Reading a Nanobody Interface on an N-Acetyltransferase

What should a binder do with a tryptophan that sits in a surface loop, large, flat and greasy, with charged residues not far away? Keep that question in mind, because the site discussed here is built around such a residue. The target is an N-acetyltransferase from Lentisphaerota, and the sequence shown may be one domain of it. The binder is a nanobody, which reaches its target mainly through three loops, CDR1, CDR2 and CDR3. Every structure and every outcome below is a model's computed opinion of the interface; none was measured in a laboratory.

Target sequence: MKAPKLEDFEFRMERSLNLDEVAALYLEAGWITEPVDKAALGAMLKGSFAVSAAFLNGRLVGMMRAFSDGVSDAYMLDLVVLKEHRKHGIGREILERLAAYLKEKGCDWVLCVGAPGTEAFYARTSGKKMDSFTPMRF
Starting nanobody: QVQLVESGGGLVQAGGSLRLSCAASGIIFSVFTMAWYRQDPGKQRALVARINEGGDTKYDDSVKGRFTISRDNAKNTVHLQMNSLKPEDTAVYYCNAIPKYGWNGYWGQGTQVTVSS

Folding the sequences together gives this model.
Amino acid sequence: MKAPKLEDFEFRMERSLNLDEVAALYLEAGWITEPVDKAALGAMLKGSFAVSAAFLNGRLVGMMRAFSDGVSDAYMLDLVVLKEHRKHGIGREILERLAAYLKEKGCDWVLCVGAPGTEAFYARTSGKKMDSFTPMRF
Amino acid sequence: QVQLVESGGGLVQAGGSLRLSCAASGIIFSVFTMAWYRQDPGKQRALVARINEGGDTKYDDSVKGRFTISRDNAKNTVHLQMNSLKPEDTAVYYCNAIPKYGWNGYWGQGTQVTVSS
């Protein structure tokens, strides 16, 4: 089988995702463990204002979600792509589509906080590092 | 297969020190919050210290200033440096690994710490 190219993937905004496929992403990322609490995972998706997703042959291969009031502010989080499909630009495409969607909805303040070690990835996006700001975790 | 293996427990006189270590395998260590819990006979496990993926720490009030939690992501290890030990620090100490969305974390088998008067 020939390795897929970026054009082989379908990208869309989709909040109604297959929870087993979402769980596979979150398990591979190390963000959840077995046994999977699908009710909690479903609640997380319901609480998201938007979800940007990528599919290959109808199967979920990557996603990112956002919180927002739909008016002014949005926070993007949980960018994840199946390991076997990384290095095809899928993660950047998911992120750029989500950011563009949020800006189209009227949000001016669209941000995320990258995990340690992700600066090189974000440097290749339309995002700008906010060096003069003070991120806080309570 | 996830494994958390504690070491460094033992018997020590009051005022002494111990260094507990926990070696993790089978997880993506850098994205987990790591913690030490203690268990007294007949009681539920209680948090002693935790360190999140970004290095931020939290301590039980009874150990602040005496215990230090640290992590080494290159070696997949978490440590608890226990100084100025008191008899009331006597317990079984457990390593705990908590995922980002953790309702079911992983636990080690525990290591006994005994502090004599």

Residues are numbered sequentially along each chain as shown. The tryptophan is target W31, in a loop with G30, I32 and T33. Around it lie target Y26, the acid D78 and the base R65, and another base, R137, sits in a loop further along. In the starting model, CDR3 covers most of this ground: K100 and Y101 both form backbone-to-backbone hydrogen bonds with W31. CDR1 rests near G30, and CDR2 faces R137. Each variant below is compared with the incumbent, the best design so far, which at first is the starting nanobody.

1. Take P99 in CDR3, which lies against target W31, I32 and T33. Suppose P99S were present: would this nanobody become a poorer binder of the target? Result: Yes, a poorer one is predicted, and the incumbent stays. With S99 the model no longer settles on a binding pose it trusts, so there are no new contacts to read. A likely reason is that serine is small and polar, and lacks the rigid ring that proline offers to this largely greasy patch.

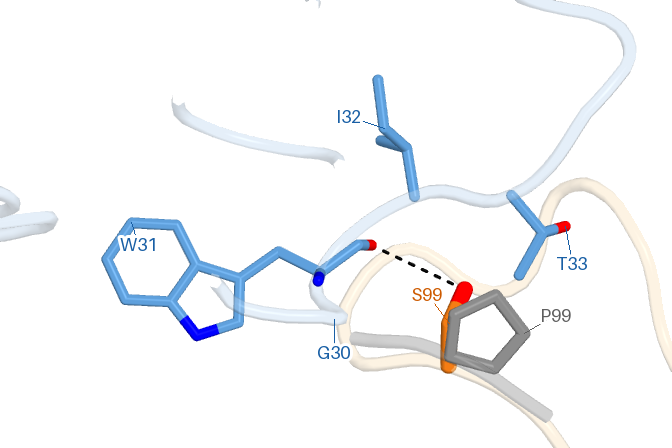
Close-up of P99S with target G30, W31, I32 and T33; the old side chain is gray, the new one orange and the target's residues blue. Throughout, dashed lines are the polar contacts of just the one model drawn; only those that persist from model to model count as bonds in the text.

2. Move to CDR2, where N52 makes only slight contact with target R137. Would you expect N52D to help this binder engage the target? Result: Yes, it is predicted to help, and the variant becomes the new incumbent. D52 now forms a salt bridge with R137. The likely reason is simple charge: aspartate is negative where asparagine is neutral, and the arginine opposite is positive.

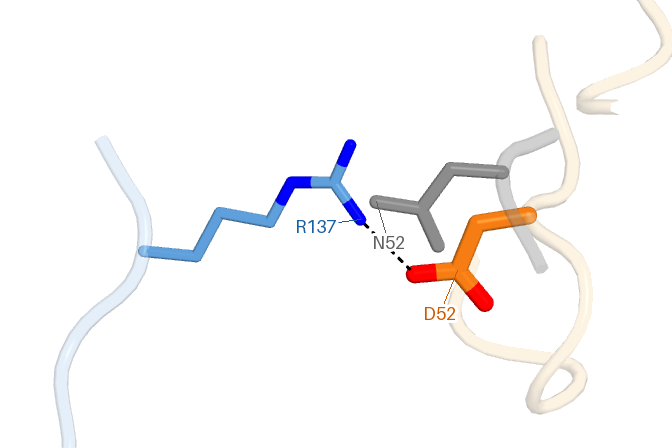
Close-up of N52D with target R137.

3. Return to P99, which in the current incumbent packs against target I32 and T33. Would P99F, which puts a large aromatic ring there, be considered an affinity-maturing change? Result: No, it is predicted to erode affinity, and by a wide margin; the incumbent stays. No trustworthy pose emerges for F99, so its contacts cannot be described. Phenylalanine is greasy enough for the patch, so the problem is more plausibly its bulk, or the loss of proline's rigidity.

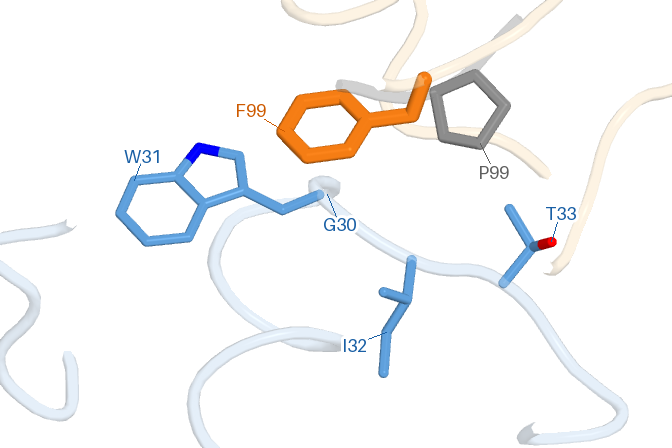
Close-up of P99F, the variant laid onto the earlier design's pose, with target G30, W31, I32 and T33.

4. Now consider Y101, near the middle of CDR3. It packs against target Y26, W31, M44 and D78, shares a backbone-to-backbone hydrogen bond with W31, and hydrogen-bonds to R65 and D78. In which direction does Y101F, which removes only the hydroxyl group, push binding? Result: Downward, according to the prediction, and the incumbent stays. F101 keeps the backbone bond and still packs against Y26, W31 and M44, with I32 added, but the hydrogen bonds to R65 and D78 are gone. The ring alone seems not to be enough; a side chain here probably needs something polar to offer the charged residues.

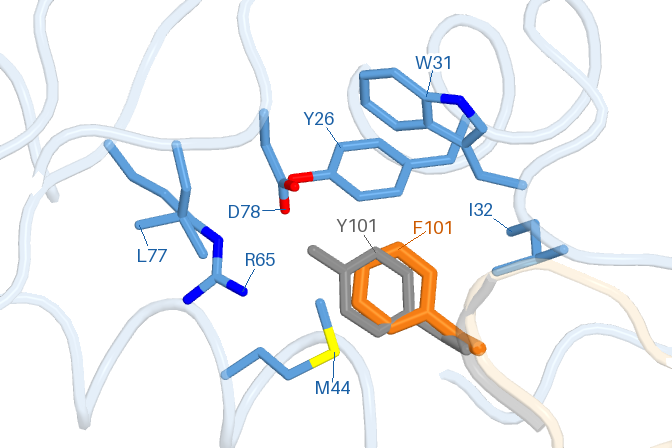
Close-up of Y101F with target Y26, W31, I32, M44, R65, L77 and D78.

5. Staying with Y101 and the same set of contacts, what if the replacement is polar but short? Should Y101N be avoided? Result: Yes, predicted binding drops, and steeply; the incumbent stays. The model offers no pose for N101 that can be relied on. Asparagine is polar, but it is much smaller than tyrosine, and so probably gives up most of the packing surface.

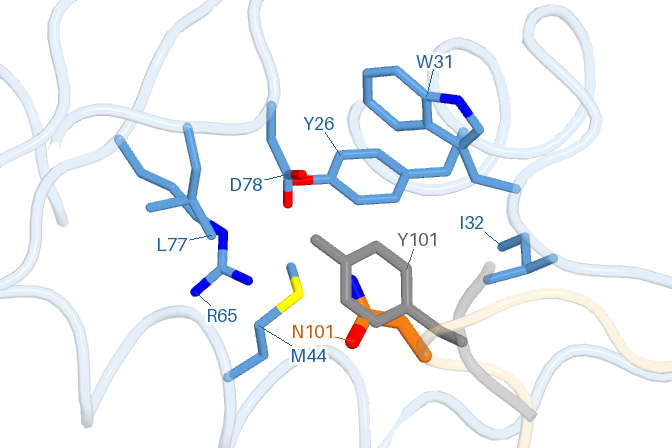
Close-up of Y101N, the variant laid onto the earlier design's pose, with target Y26, W31, I32, M44, R65, L77 and D78.

6. One more replacement at Y101, this time a long side chain with a positive charge, set between an acid, D78, and a base, R65. Could you describe how the Y101K variant fares against the target compared with the incumbent? Result: It is predicted to fare far better, and it becomes the new incumbent. K101 packs against target Y26, W31 and I32, keeps the backbone bond with W31 and forms a salt bridge with D78. There are costs: K101 lies close to the like charge of R65, binder R50 now lies close to R137, K100 loses its own salt bridge with D78, and P99 no longer packs on T33. The likeliest reason for the gain is that lysine combines length with a charge opposite to that of D78.

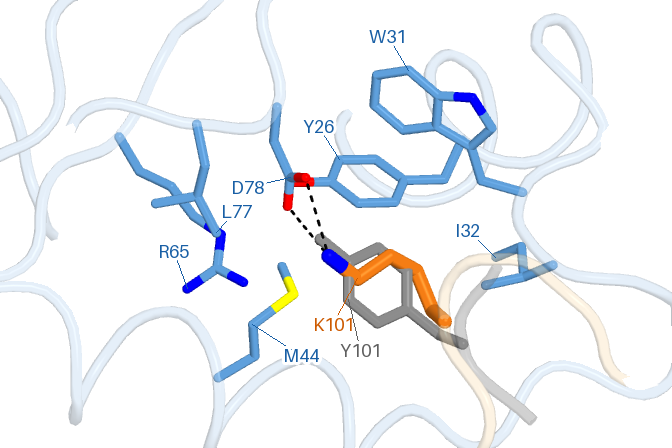
Close-up of Y101K with target Y26, W31, I32, M44, R65, L77 and D78.

7. Turn to CDR1, where F32 lightly touches target G30 and T33. Suppose F32S were present: would this binder become a poorer binder of the target? Result: Yes, a much poorer one is predicted, and the incumbent stays. S32 comes without a dependable pose. Serine gives up nearly all of phenylalanine's greasy bulk, which may matter, yet contacts as light as these do not explain so large a fall.

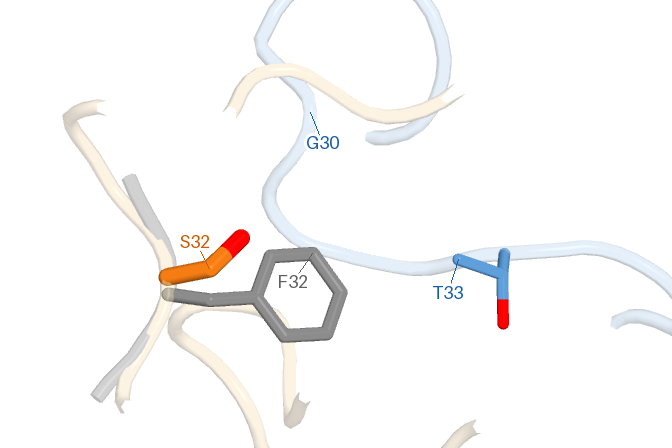
Close-up of F32S with target G30 and T33.

8. Also in CDR1, I28 packs against target G30. Would you expect I28N to help this binder engage the target? Result: No, it is predicted to hinder engagement, and the incumbent stays. N28 still packs against G30, so the list of contacts does not account for the loss. One possible reason is that a polar side chain suits this spot less well than a greasy one.

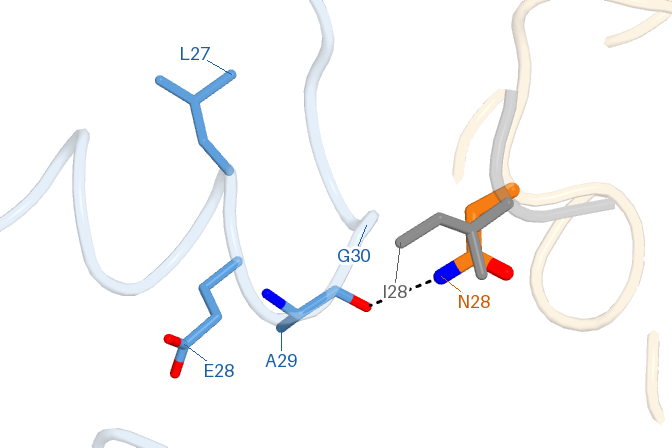
Close-up of I28N with target L27, E28, A29 and G30.

9. The incumbent now carries K101, which packs against target Y26, W31 and I32, bridges to D78, bonds to the backbone of W31 and sits near R65. Arginine is positive too. Would K101R be considered an affinity-maturing change? Result: No, it is predicted to erode affinity badly, and the incumbent stays. R101 keeps the salt bridge, the backbone bond and the uneasy closeness to R65; only the packing on I32 disappears. So charge alone is not the whole story. Arginine's larger head group may fit less well, though the contacts hardly explain a drop of this size.

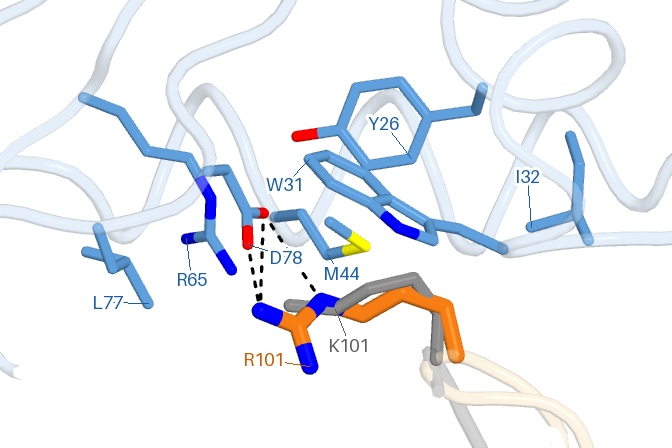
Close-up of K101R with target Y26, W31, I32, M44, R65, L77 and D78.

10. Back in CDR2, E53 packs against target P116 in the incumbent. In which direction does E53Y, an aromatic ring offered to a proline, push binding? Result: Sharply downward, by the prediction, and the incumbent stays. Y53 still packs against P116. Elsewhere the model even shows gains: P99 packs on T33, K100 bridges to D78, and the side chain of N104 hydrogen-bonds to the backbone of P35. The contacts therefore do not explain the result. The replacement does remove a negative charge from a loop that faces the positive R137, and that may be part of it.

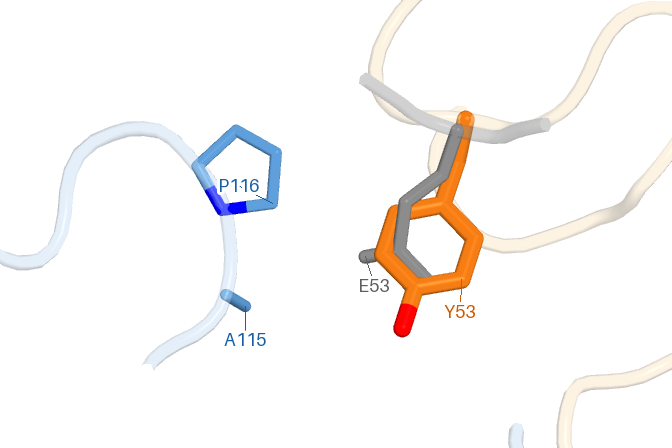
Close-up of E53Y with target A115 and P116.

11. Consider two neighbors in CDR1 at once. V31 packs against target G30, and F32 lightly touches G30 and T33. Should V31S + F32M be avoided? Result: Yes, predicted binding drops a long way, and the incumbent stays. The side chain of S31 hydrogen-bonds to the backbone of G30, M32 lightly touches G30 alone, and P99 gains packing on T33. Both replacements change the greasy surface of CDR1, which may be the trouble, but this pair cannot say which one matters more.

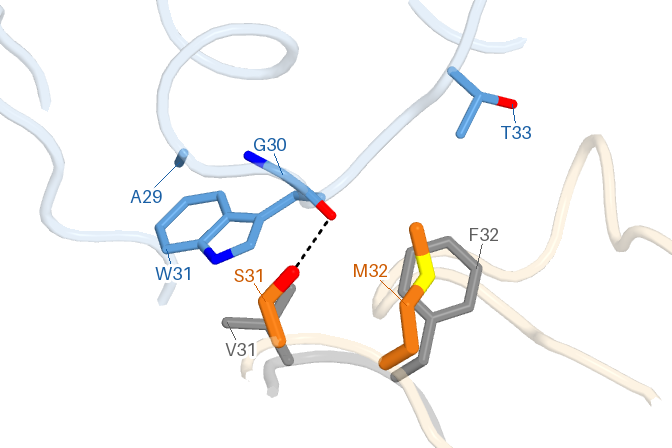
Close-up of V31S + F32M with target A29, G30, W31 and T33.

12. F32 again, with its light touch on target G30 and T33. Could you describe how the F32Y variant, which keeps the ring and adds a hydroxyl group, fares against the target compared with the incumbent? Result: It is predicted to fare worse, and the incumbent stays. Y32 makes the same light contacts with G30 and T33, so they offer no explanation. The added polar group may simply be unwelcome here.

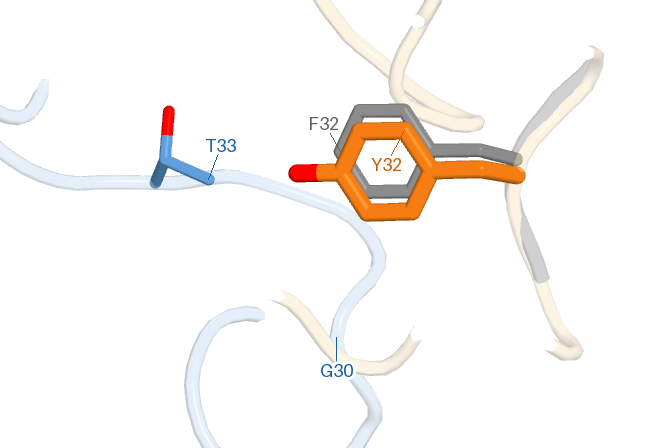
Close-up of F32Y with target G30 and T33.

13. Now one half of the earlier pair is tested by itself. V31 packs against target G30. Suppose V31S were present alone: would this binder become a poorer binder of the target? Result: Yes, a poorer one is predicted, and the incumbent stays. The side chain of S31 again hydrogen-bonds to the backbone of G30, so the new bond does not seem to repay the lost greasy packing. The pair fell further than this single replacement, which hints that F32M added harm of its own.

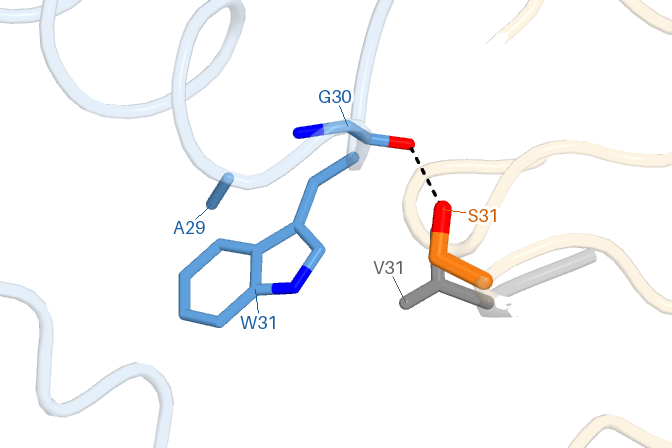
Close-up of V31S with target A29, G30 and W31.

14. Another CDR1 pair: I28 packs against target G30, and F32 lightly touches G30 and T33. Would you expect I28T + F32I to help this binder engage the target? Result: No, it is predicted to hinder engagement, and the incumbent stays. T28 still packs against G30, while I32 touches G30 but no longer T33. The more polar threonine could be at fault, as could the lost ring, and nothing here separates them.

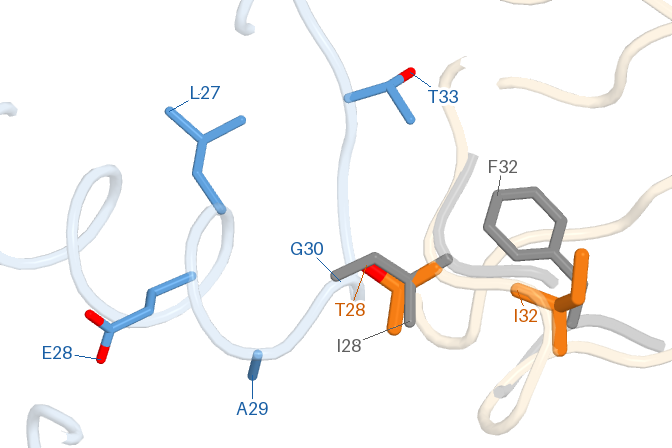
Close-up of I28T + F32I with target L27, E28, A29, G30 and T33.

15. P99F was tried before K101 arrived. In the present incumbent P99 makes only faint contact with target W31, so there is less to lose. Would P99F now be considered an affinity-maturing change? Result: No, it is again predicted to erode affinity heavily, and the incumbent stays. Once more F99 yields no pose worth trusting. The changed surroundings do not rescue the large ring, and bulk or lost rigidity remains the plausible reason.

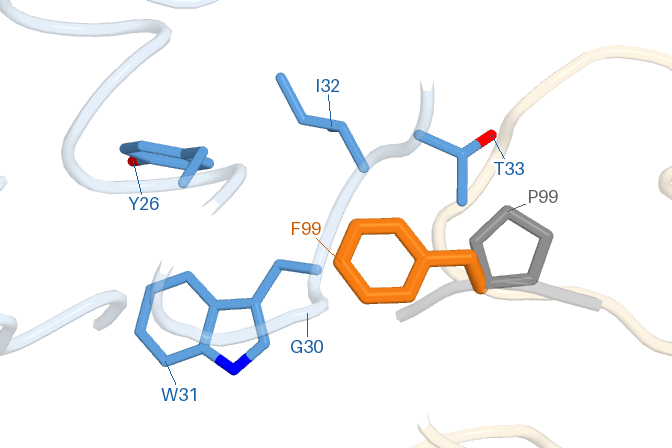
Close-up of P99F, the variant laid onto the earlier design's pose, with target Y26, G30, W31, I32 and T33.

16. D52 in CDR2 holds a salt bridge with target R137. In which direction does D52Q, longer and still polar but without the charge, push binding? Result: Strongly downward, the model predicts, and the incumbent stays. Q52 hydrogen-bonds to R137 and packs against it, so contact is not lost. What is missing is the negative charge, which probably matters most beside an arginine.

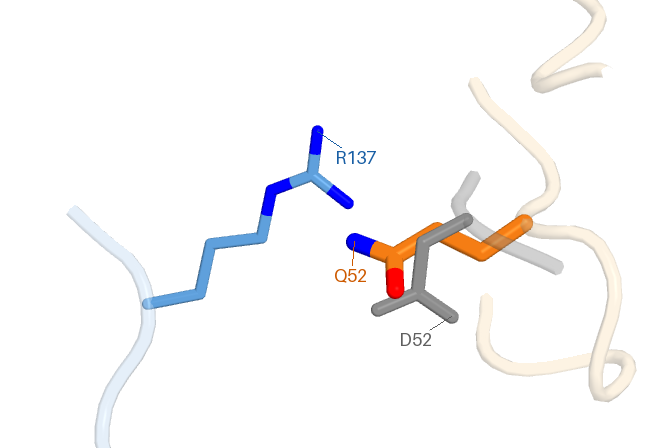
Close-up of D52Q with target R137.

17. Finally, a pair that spans two loops. F32 in CDR1 lightly touches target G30 and T33, while Y106 in CDR3 packs against T33 and hydrogen-bonds to it. Should F32I + Y106H be avoided? Result: No, it is predicted to boost binding, and the variant becomes the new incumbent. I32 touches only G30, H106 keeps the hydrogen bond to T33 but not the packing, and V2, in the framework, now packs on T33. That new contact may make up for some of what was lost, but the two replacements arrive together and neither can be given the credit.

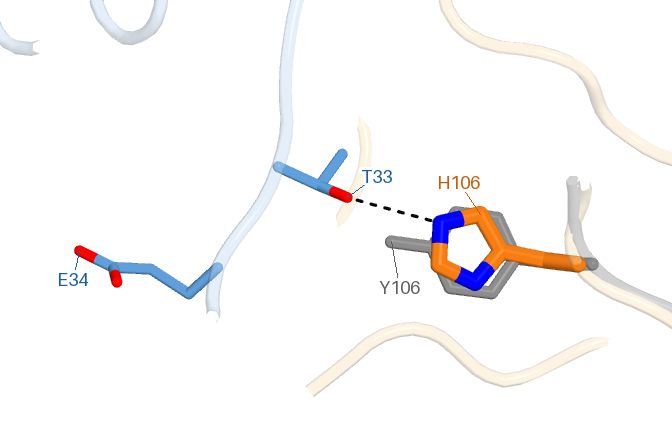
Close-up of Y106H, from the F32I + Y106H variant, with target T33 and E34.

The last incumbent is the best design overall. It carries N52D, Y101K, F32I and Y106H, and is predicted to bind far better than the starting nanobody.

Final nanobody: QVQLVESGGGLVQAGGSLRLSCAASGIIFSVITMAWYRQDPGKQRALVARIDEGGDTKYDDSVKGRFTISRDNAKNTVHLQMNSLKPEDTAVYYCNAIPKKGWNGHWGQGTQVTVSS

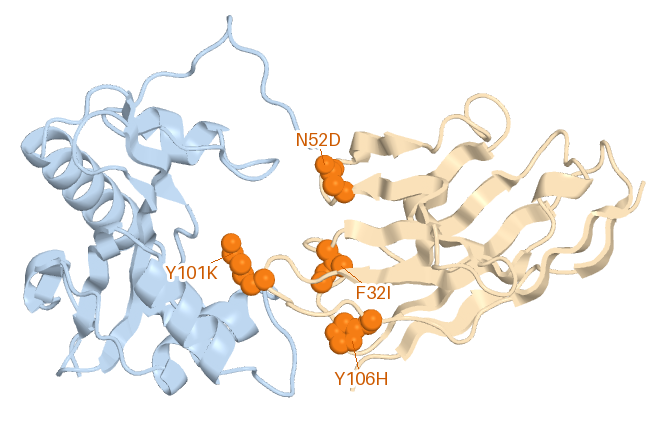
The whole final complex, with the target pale blue, the binder pale orange and the side chains that differ from the start shown as orange spheres.

What, then, does this target want from a binder? The predictions favor a CDR3 that lies along W31, with K100 and K101 both bonded to its backbone. At position 101 they favor a long, positive side chain that packs near Y26 and W31 and pairs with D78. Lysine does this best; phenylalanine lacks the polar group, asparagine the size, and arginine, despite its charge, is predicted to do far worse. At position 99, proline is best kept, since both a small polar residue and a large aromatic one do badly.

In CDR2, position 52 favors a negative charge facing R137, and a neutral polar side chain is a poor substitute. One caution applies: the final model no longer shows the D52 salt bridge, and the binder's own T33 hydrogen-bonds to R137 instead. Glutamate at 53 is also worth keeping, although its contacts do not show why.

In CDR1, the greasy V31 and I28 beside G30 are favored over polar replacements, with the evidence clearest for V31S and I28N, each tested alone. Position 32 is less settled: serine and tyrosine both lose, while isoleucine appears in one losing pair and one winning pair. Histidine at 106 is promising only in company with I32. W103, which packs on A40, was never varied, so its importance remains an open question.